# A nanobody against carbon monoxide dehydrogenase subunit G

An aspartate on a helix marks this site on subunit G of a bacterial carbon monoxide dehydrogenase. With a second aspartate close by, it forms an acidic spot beside a patch of valines and alanines and a proline-rich loop. Every structure and binding outcome described here is computed rather than measured.

Target sequence: MDMTGTQRIEAPREVVWAALNDPDVLRQCIPGCESMERIGDNGFSAKAVLKIGPVKASFTGQVTLSDIDPPNGYTISGEGNGGVAGMAKGGATVKLTEESEGVTLLTYDVKSQISGKIAQLGSRLIDATAKKLAGEFFESFSKVVAPPAEGEEMPEAKKKWWQFGKK

Starting nanobody: DVQLVESGGGVVQPGGSLRLSCVASGYSISGNTVGWYRQAPGKEREKVAHIIGRDILHYADSAKGRFTISRDESKNTVYLQMNSLRPEDTAAYYCRALNLQENADYWGQGTLVTVSS

Predicted starting complex, target first:
């Protein structure tokens, strides 16, 4: 599975860089994420529950960061283990550039190998799911890092300021 | 029920200082992205300062070097210390707490800051 993309984020590179390395931010943005913890200086451990077509899998995984060049980017490598559902192995490069003052372009290039029951679902479903997950991540990431000052959310009744958590 | 209540606004001369407070009730702001926004008459609401995630600080250019955002989790309170105030800082100031895992996006009702010579 190969995937590339660019995202425009209305925050300075230093802020975007720090947020990409913050486990609390990542936990909010990774779809299905149940835990995210920093391991040592250059890694993360995570658990996420994902549904890929008819397959629901609990993934656990670790990634190692390399080529770390703050605030410009890094390389991610690692693997995710979904048990009987299969495995994901690979990495990504992430680059941050300044588009304009206070605005960052994030460019990513993901390469991974998928095995097990998930791989049997076929490359089209896997690629579509990866694109959807990336889209959801960056939508959430932009909202956390650069929340819109207006409009976005006048929440409907369910999300009114009088509610917390469960309703 | 959840409320964010701002206080500490008022009238001050240019060069003066104010400290805004935003007390949350019914909701813990721990782990939230919290921030201050302002809206001057006839203008759109704009970002002033944020604490993103645990401790990532982001200030608007107009606030850098003069304003300091902080959070006291034991009091469930967000602060904005504003120094070296200028007439263009005159606005209603609003606090916000955001956490996507909690489906939380709360705003306060605002506190007025007037800086006049």
């Amino acid at each position: 599975m190969d995937m590339t993309g660019t995202q425009r984020i209305e925050a300075p590179r230093e802020v975007v860089w720090a947020a990409l390395n913050d486990p609390d931010v990542l936990r909010q943005c990774i779809p299905g994420c149940e835990s995210m913890e920093r391991i040592g200086d250059n890694g993360f451990s995570a658990k996420a529950v994902l549904k890929i077509g008819p397959v629901k899998a609990s993934f656990t995984g670790q990634v190692t960061l390399s080529d770390i060049d703050p605030p410009n980017g890094y390389t991610i490598s690692g693997e995710g283990n979904g048990g009987v559902a299969g495995m994901a192995k690979g990495g990504a490069t992430v680059k941050l550039t300044e588009e304009s003052e206070g605005v960052t372009l994030l460019t990513y290039d993901v390469k991974s190998q998928i095995s097990g029951k998930i791989a049997q679902l076929g490359s089209r479903l896997i690629d579509a799911t990866a694109k959807k997950l990336a889209g959801e991540f960056f939508e959430s990431f932009s909202k956390v890092v650069a929340p819109p000052a207006e409009g976005e959310e006048m929440p409907e009744a369910k999300k009114k300021w009088w509610q917390f958590g469960k309703k | 029920d959840v409320q964010l209540v701002e206080s500490g606004g008022g009238v001050v001369q240019p060069g003066g200082s104010l400290r805004l407070s935003c007390v949350a009730s019914g909701y813990s702001i721990s782990g939230n992205t919290v921030g201050w926004y302002r809206q001057a008459p006839g203008k759109e609401r704009e970002k002033v300062a944020h604490i993103i995630g645990r401790d990532i600080l982001h200030y608007a250019d107009s606030a850098k070097g003069r304003f300091t955002i902080s959070r006291d989790e034991s009091k469930n309170t967000v602060y904005l210390q504003m120094n070296s105030l200028r007439p263009e800082d005159t606005a209603a100031y609003y606090c916000r707490a955001l956490n996507l895992q909690e489906n939380a996006d709360y705003w306060g009702q605002g506190t007025l800051v007037t800086v006049s010579s």

Numbering is sequential along each chain, with no antibody scheme. At the outset, the nanobody's CDR2 faces target Asp22, Asp24 and the helix carrying Val15, while CDR3 lies across target Gln28, Lys143, Val144 and Pro147. Mutations are always in the nanobody, and each design is built on and compared with the best so far, the working design.

## CDR1, CDR2 and the flank of CDR3

The first design changes Gly31 to Ser and Asn103 to Phe, and it is a much poorer predicted binder. Gly31 only grazes target Gln28, and Asn103 has no stable partner. The mutant cannot be placed reliably on the target, so the contacts offer no explanation.

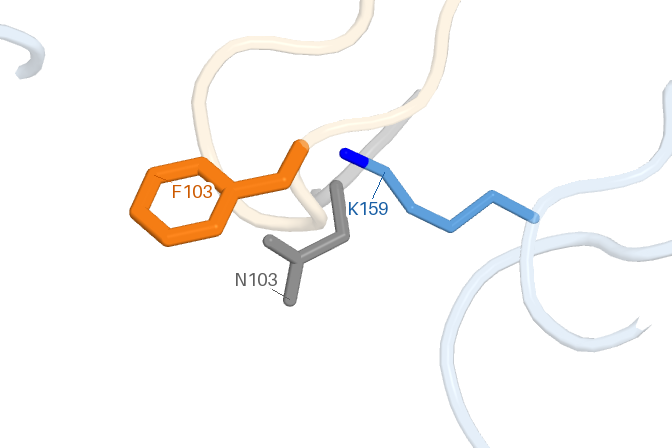
Asn103 to Phe is laid onto the earlier pose near target Lys159, with the old side chain gray, the new one orange and target residues blue. The close-ups each come from a single predicted structure, whose polar contacts are dashed; the text follows the consensus of the predictions, so the two can differ.

Changing Asn32 to Val, Arg54 to Ser and Asn103 to Asp gives a better predicted binder. Arg54's salt bridge to target Asp24 gives way to hydrogen bonds from Ser54 to both Asp22 and Asp24, and the backbone bond to Asp22 survives. A small hydroxyl seems to suit this pair of carboxylates. But the pose also shifts, Val32 brushes target Gln28 and Asp103 has no steady partner here, so the credit cannot be assigned. All three mutations enter the working design.

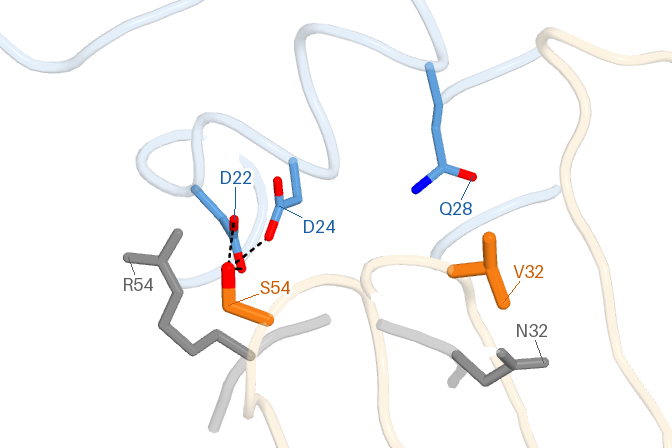
Arg54 to Ser and Asn32 to Val are shown with target Asp22, Asp24 and Gln28.

Asp105 to Ser, on its own, makes a better predicted binder and is kept. The aspartate has no stable contact, whereas the serine hydrogen-bonds to target Glu152. Replacing a negative charge with a hydrogen-bond donor probably eases the approach to this acidic loop. Nanobody Ile52 and Leu98 also settle against target Val144, though Leu98 leaves Pro147.

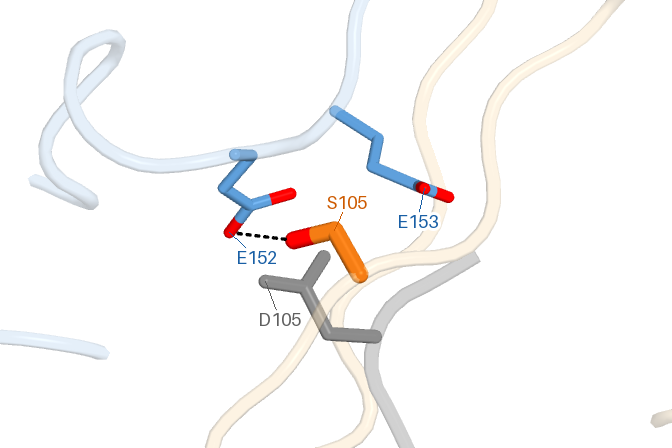
Asp105 to Ser is shown with target Glu152 and Glu153.

With Ser54 to Asn and Asp103 to Phe, the design is a far poorer predicted binder. Asn54 bonds to target Asp24 but loses Asp22. Asp103, which in the working design now forms a salt bridge with target Lys143, becomes a ring lying against Lys143 and Glu139. Two polar anchors go at once, and either loss could matter.

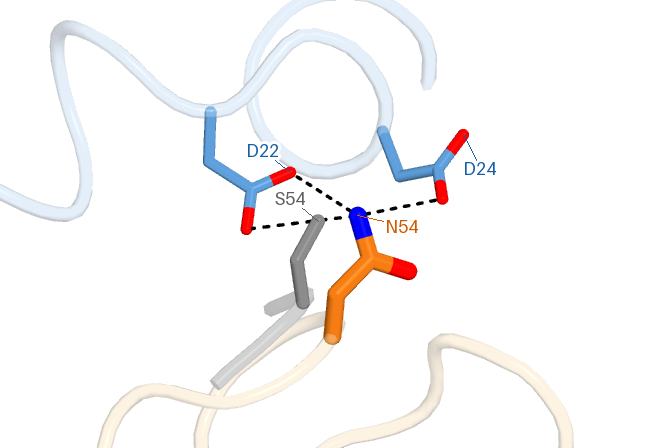
Ser54 to Asn is shown with target Asp22 and Asp24.

Gly31 to Lys yields a predicted binder of about equal standing. The lysine keeps the backbone hydrogen bond that Gly31 now makes to target Gln28, and adds packing and a salt bridge with Asp24. The pose shifts, and the contacts do not reveal why this charge pairing brings no net gain. The working design keeps its glycine.

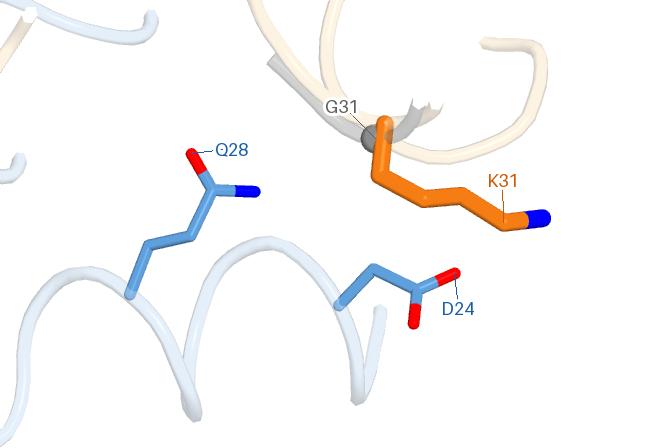
Gly31 to Lys is shown with target Asp24 and Gln28.

## The helical patch and the proline-rich loop

The next design combines His58 to Asp, Leu98 to Phe and Leu100 to Val, and is neither a better nor a poorer predicted binder. Asp58 retains target Val15 but gives up the histidine's contacts with Ala11 and Pro12. Phe98 extends from target Val144 to Lys143, Pro147 and Pro148, while the shorter Val100 lets go of Lys143. Gains and losses may cancel, and the combination is not adopted.

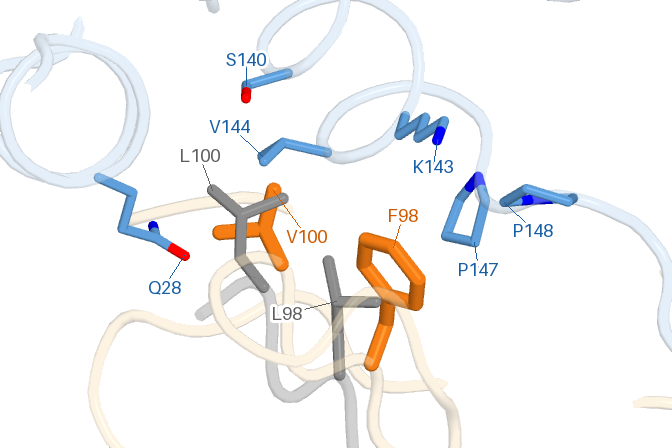
Leu100 to Val and Leu98 to Phe are shown with target Gln28, Ser140, Lys143, Val144, Pro147 and Pro148.

A poorer predicted binder results from Leu57 to Val, His58 to Lys and Arg96 to His. Position 57 loses a marginal touch on target Val15, and Lys58 only skims Pro12. Arg96 packs against target Pro147, hydrogen-bonds to the Pro148 backbone and pairs with Glu152, whereas histidine hardly reaches Pro148. Losing that long, charged side chain is a plausible cause, though it is not tested alone.

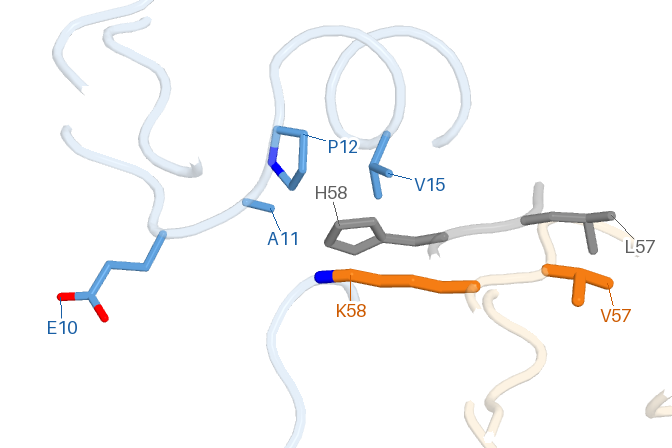
His58 to Lys and Leu57 to Val are shown with target Glu10, Ala11, Pro12 and Val15.

Ser54 to Asn, Ile56 to Leu and Arg96 to Lys together produce a much poorer predicted binder. The original residues hold the target's two aspartates, its Ala18 and Ala19, and its proline-rich loop, respectively. Each swap looks conservative, yet no reliable pose emerges, so there are no new contacts from which to single out a cause.

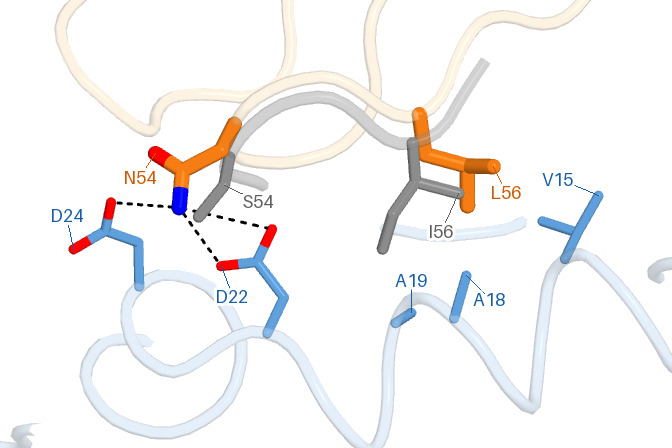
Ile56 to Leu and Ser54 to Asn are shown with target Val15, Ala18, Ala19, Asp22 and Asp24.

When Gly31 to Lys is paired with His58 to Asp, the design is a better predicted binder. Lys31 again adds a salt bridge to target Asp24 while keeping the backbone bond to Gln28, and Asp58 again trades the histidine's wider packing for Val15 alone. Since Lys31 by itself changes little, Asp58 appears to contribute in this setting, although its reduced contacts do not say how. Both mutations join the working design.

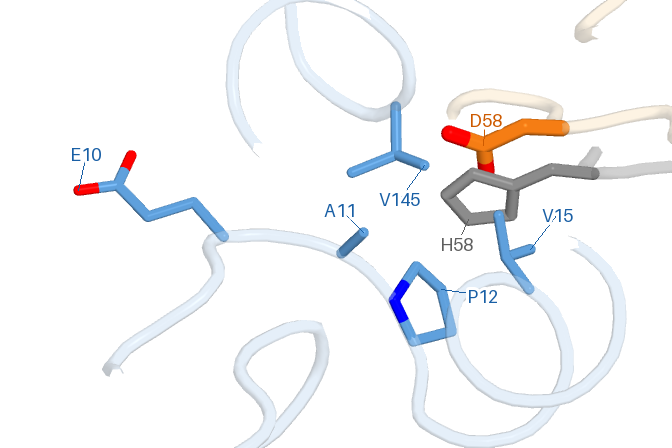
His58 to Asp is shown with target Glu10, Ala11, Pro12, Val15 and Val145.

## CDR1 and the rim of the acidic spot

Val34 to Thr leaves an essentially equivalent predicted binder. The two side chains are similar in shape and neither has a steady contact with the target, which probably explains the indifference. Val34 stays.

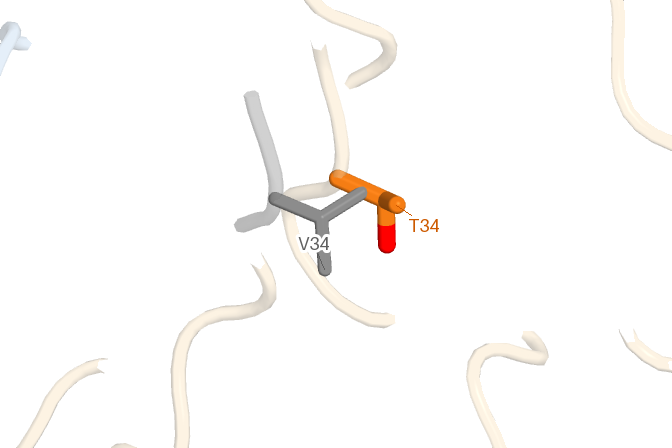
Val34 to Thr is shown, with no target residue near enough to draw.

Lys31 to His, Ser54 to Lys and Asp103 to Phe add up to a far poorer predicted binder. The nanobody docks differently, losing the bonds from these positions to target Asp22, Asp24, Gln28 and Lys143. His31 now makes a backbone bond to target Lys111, Phe103 lies against Gly78, Glu79, Lys89 and Gly90, and Lys54 has no stable partner. Removing several anchors together may leave too little to hold the earlier pose.

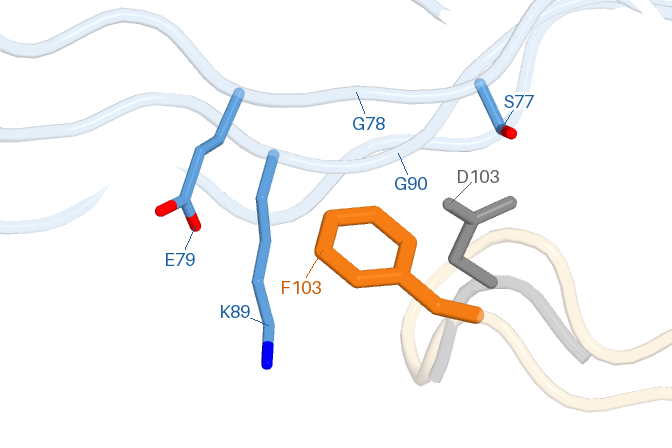
Asp103 to Phe is shown with target Ser77, Gly78, Glu79, Lys89 and Gly90, the old binder laid onto the new pose.

The design carrying Lys31 to Arg, Asp55 to Glu and Arg96 to Trp is a poorer predicted binder. Arg31 preserves the salt bridge to target Asp24 but comes close to the like-charged Arg27. Glu55 loses a faint contact with target Asp22, and the unchanged Ser54 also loses its bonds there. Trp96 rests on target Pro148 without the arginine's backbone hydrogen bonds or its salt bridge to Glu152. Any of these could contribute.

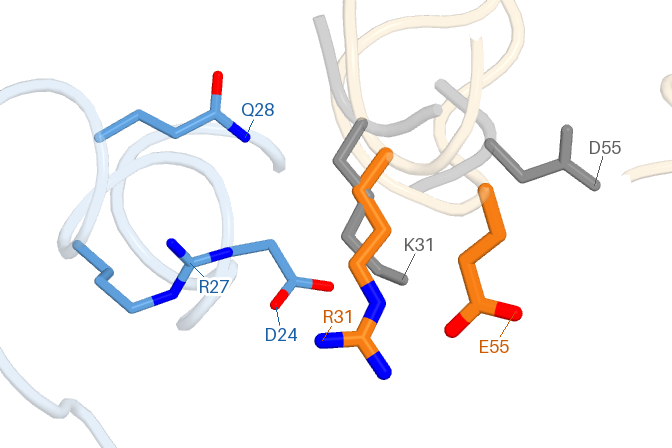
Lys31 to Arg and Asp55 to Glu are shown with target Asp24, Arg27 and Gln28.

## CDR2 and CDR3 around Asp24 and Val144

Changing Ile52 to Phe and Gly53 to Lys makes a much poorer predicted binder. Ile52 sits against target Val144 and Val145, and Gly53 just reaches Asp22 and Val25. Both replacements are larger, so crowding is conceivable, but without a dependable pose that remains a guess.

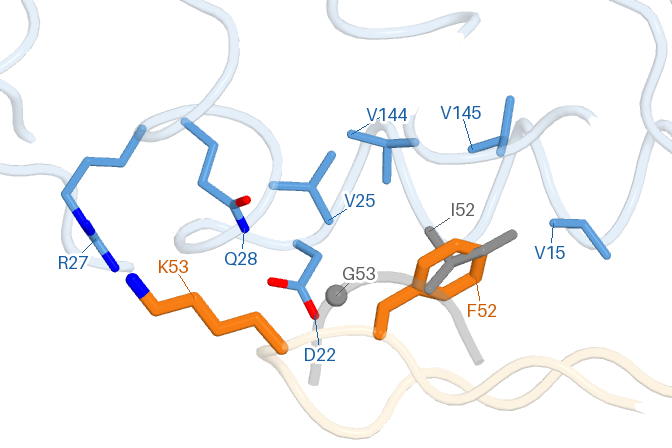
Ile52 to Phe and Gly53 to Lys are shown with target Asp22, Val25, Gln28, Val144 and Val145.

Ser54 to Glu, with nothing else changed, gives a far poorer predicted binder. The serine's hydrogen bonds to target Asp22 and Asp24 disappear, and a new carboxylate lands near Asp24. Lost bonding and charge repulsion are the likely reasons.

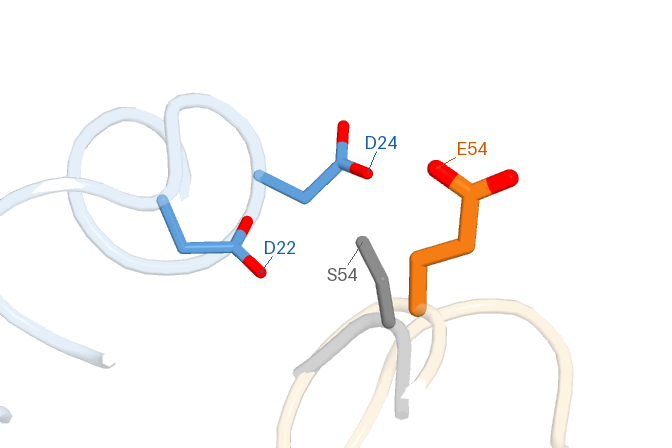
Ser54 to Glu is shown with target Asp22 and Asp24.

Leu100 to Phe is also a poorer predicted binder. The ring still covers target Ser140, Lys143 and Val144 but loses Gln28, and nanobody Tyr94 parts from target Pro155. Leucine and the earlier valine both touch Gln28, which suggests that a branched aliphatic side chain fits here more readily than a ring.

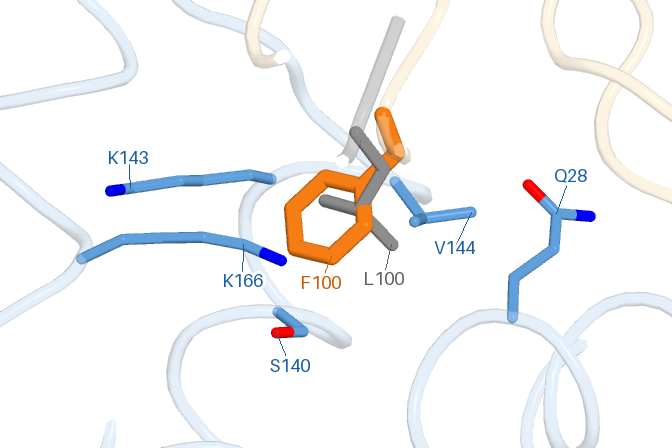
Leu100 to Phe is shown with target Gln28, Ser140, Lys143 and Val144.

## The whole interface

The best design overall is the one that pairs Lys31 with Asp58, and it also carries Val32, Ser54, Asp103 and Ser105. It is a far better predicted binder than the starting nanobody, and its interface is modelled with confidence.

Final nanobody: DVQLVESGGGVVQPGGSLRLSCVASGYSISKVTVGWYRQAPGKEREKVAHIIGSDILDYADSAKGRFTISRDESKNTVYLQMNSLRPEDTAAYYCRALNLQEDASYWGQGTLVTVSS

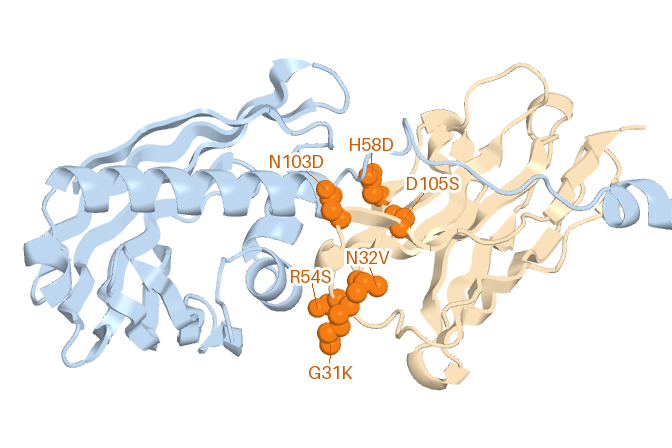
The final complex is shown with the target pale blue, the nanobody pale orange and side chains that differ from the start as orange spheres.

At the acidic spot, the predictions favor a small hydrogen-bond donor at nanobody position 54, where serine engages target Asp22 and Asp24. Lys31 adds a salt bridge to Asp24, though its benefit appears only alongside Asp58. On the helical patch they favor retaining aliphatic side chains: Ile56 on target Ala18 and Ala19, Ile52 on Val144 and Val145, and Leu98 and Leu100 around Val144.

At the edges, the favored designs pair nanobody Asp103 with target Lys143, and Arg96 with Glu152 and the backbone of Pro147 and Pro148. They prefer serine to aspartate at 105, even though its bond to Glu152 is not a steady feature of the final model. Nanobody framework residues Arg45, Tyr94 and Trp107 complete the interface around target Met154.

The clearest things to avoid, each tested alone, are glutamate at 54 and phenylalanine at 100. The predictions also disfavor every design with phenylalanine at 103, asparagine or lysine at 54, a replacement for Arg96, or extra bulk at 52 and 53, although these mutations are only seen in combinations.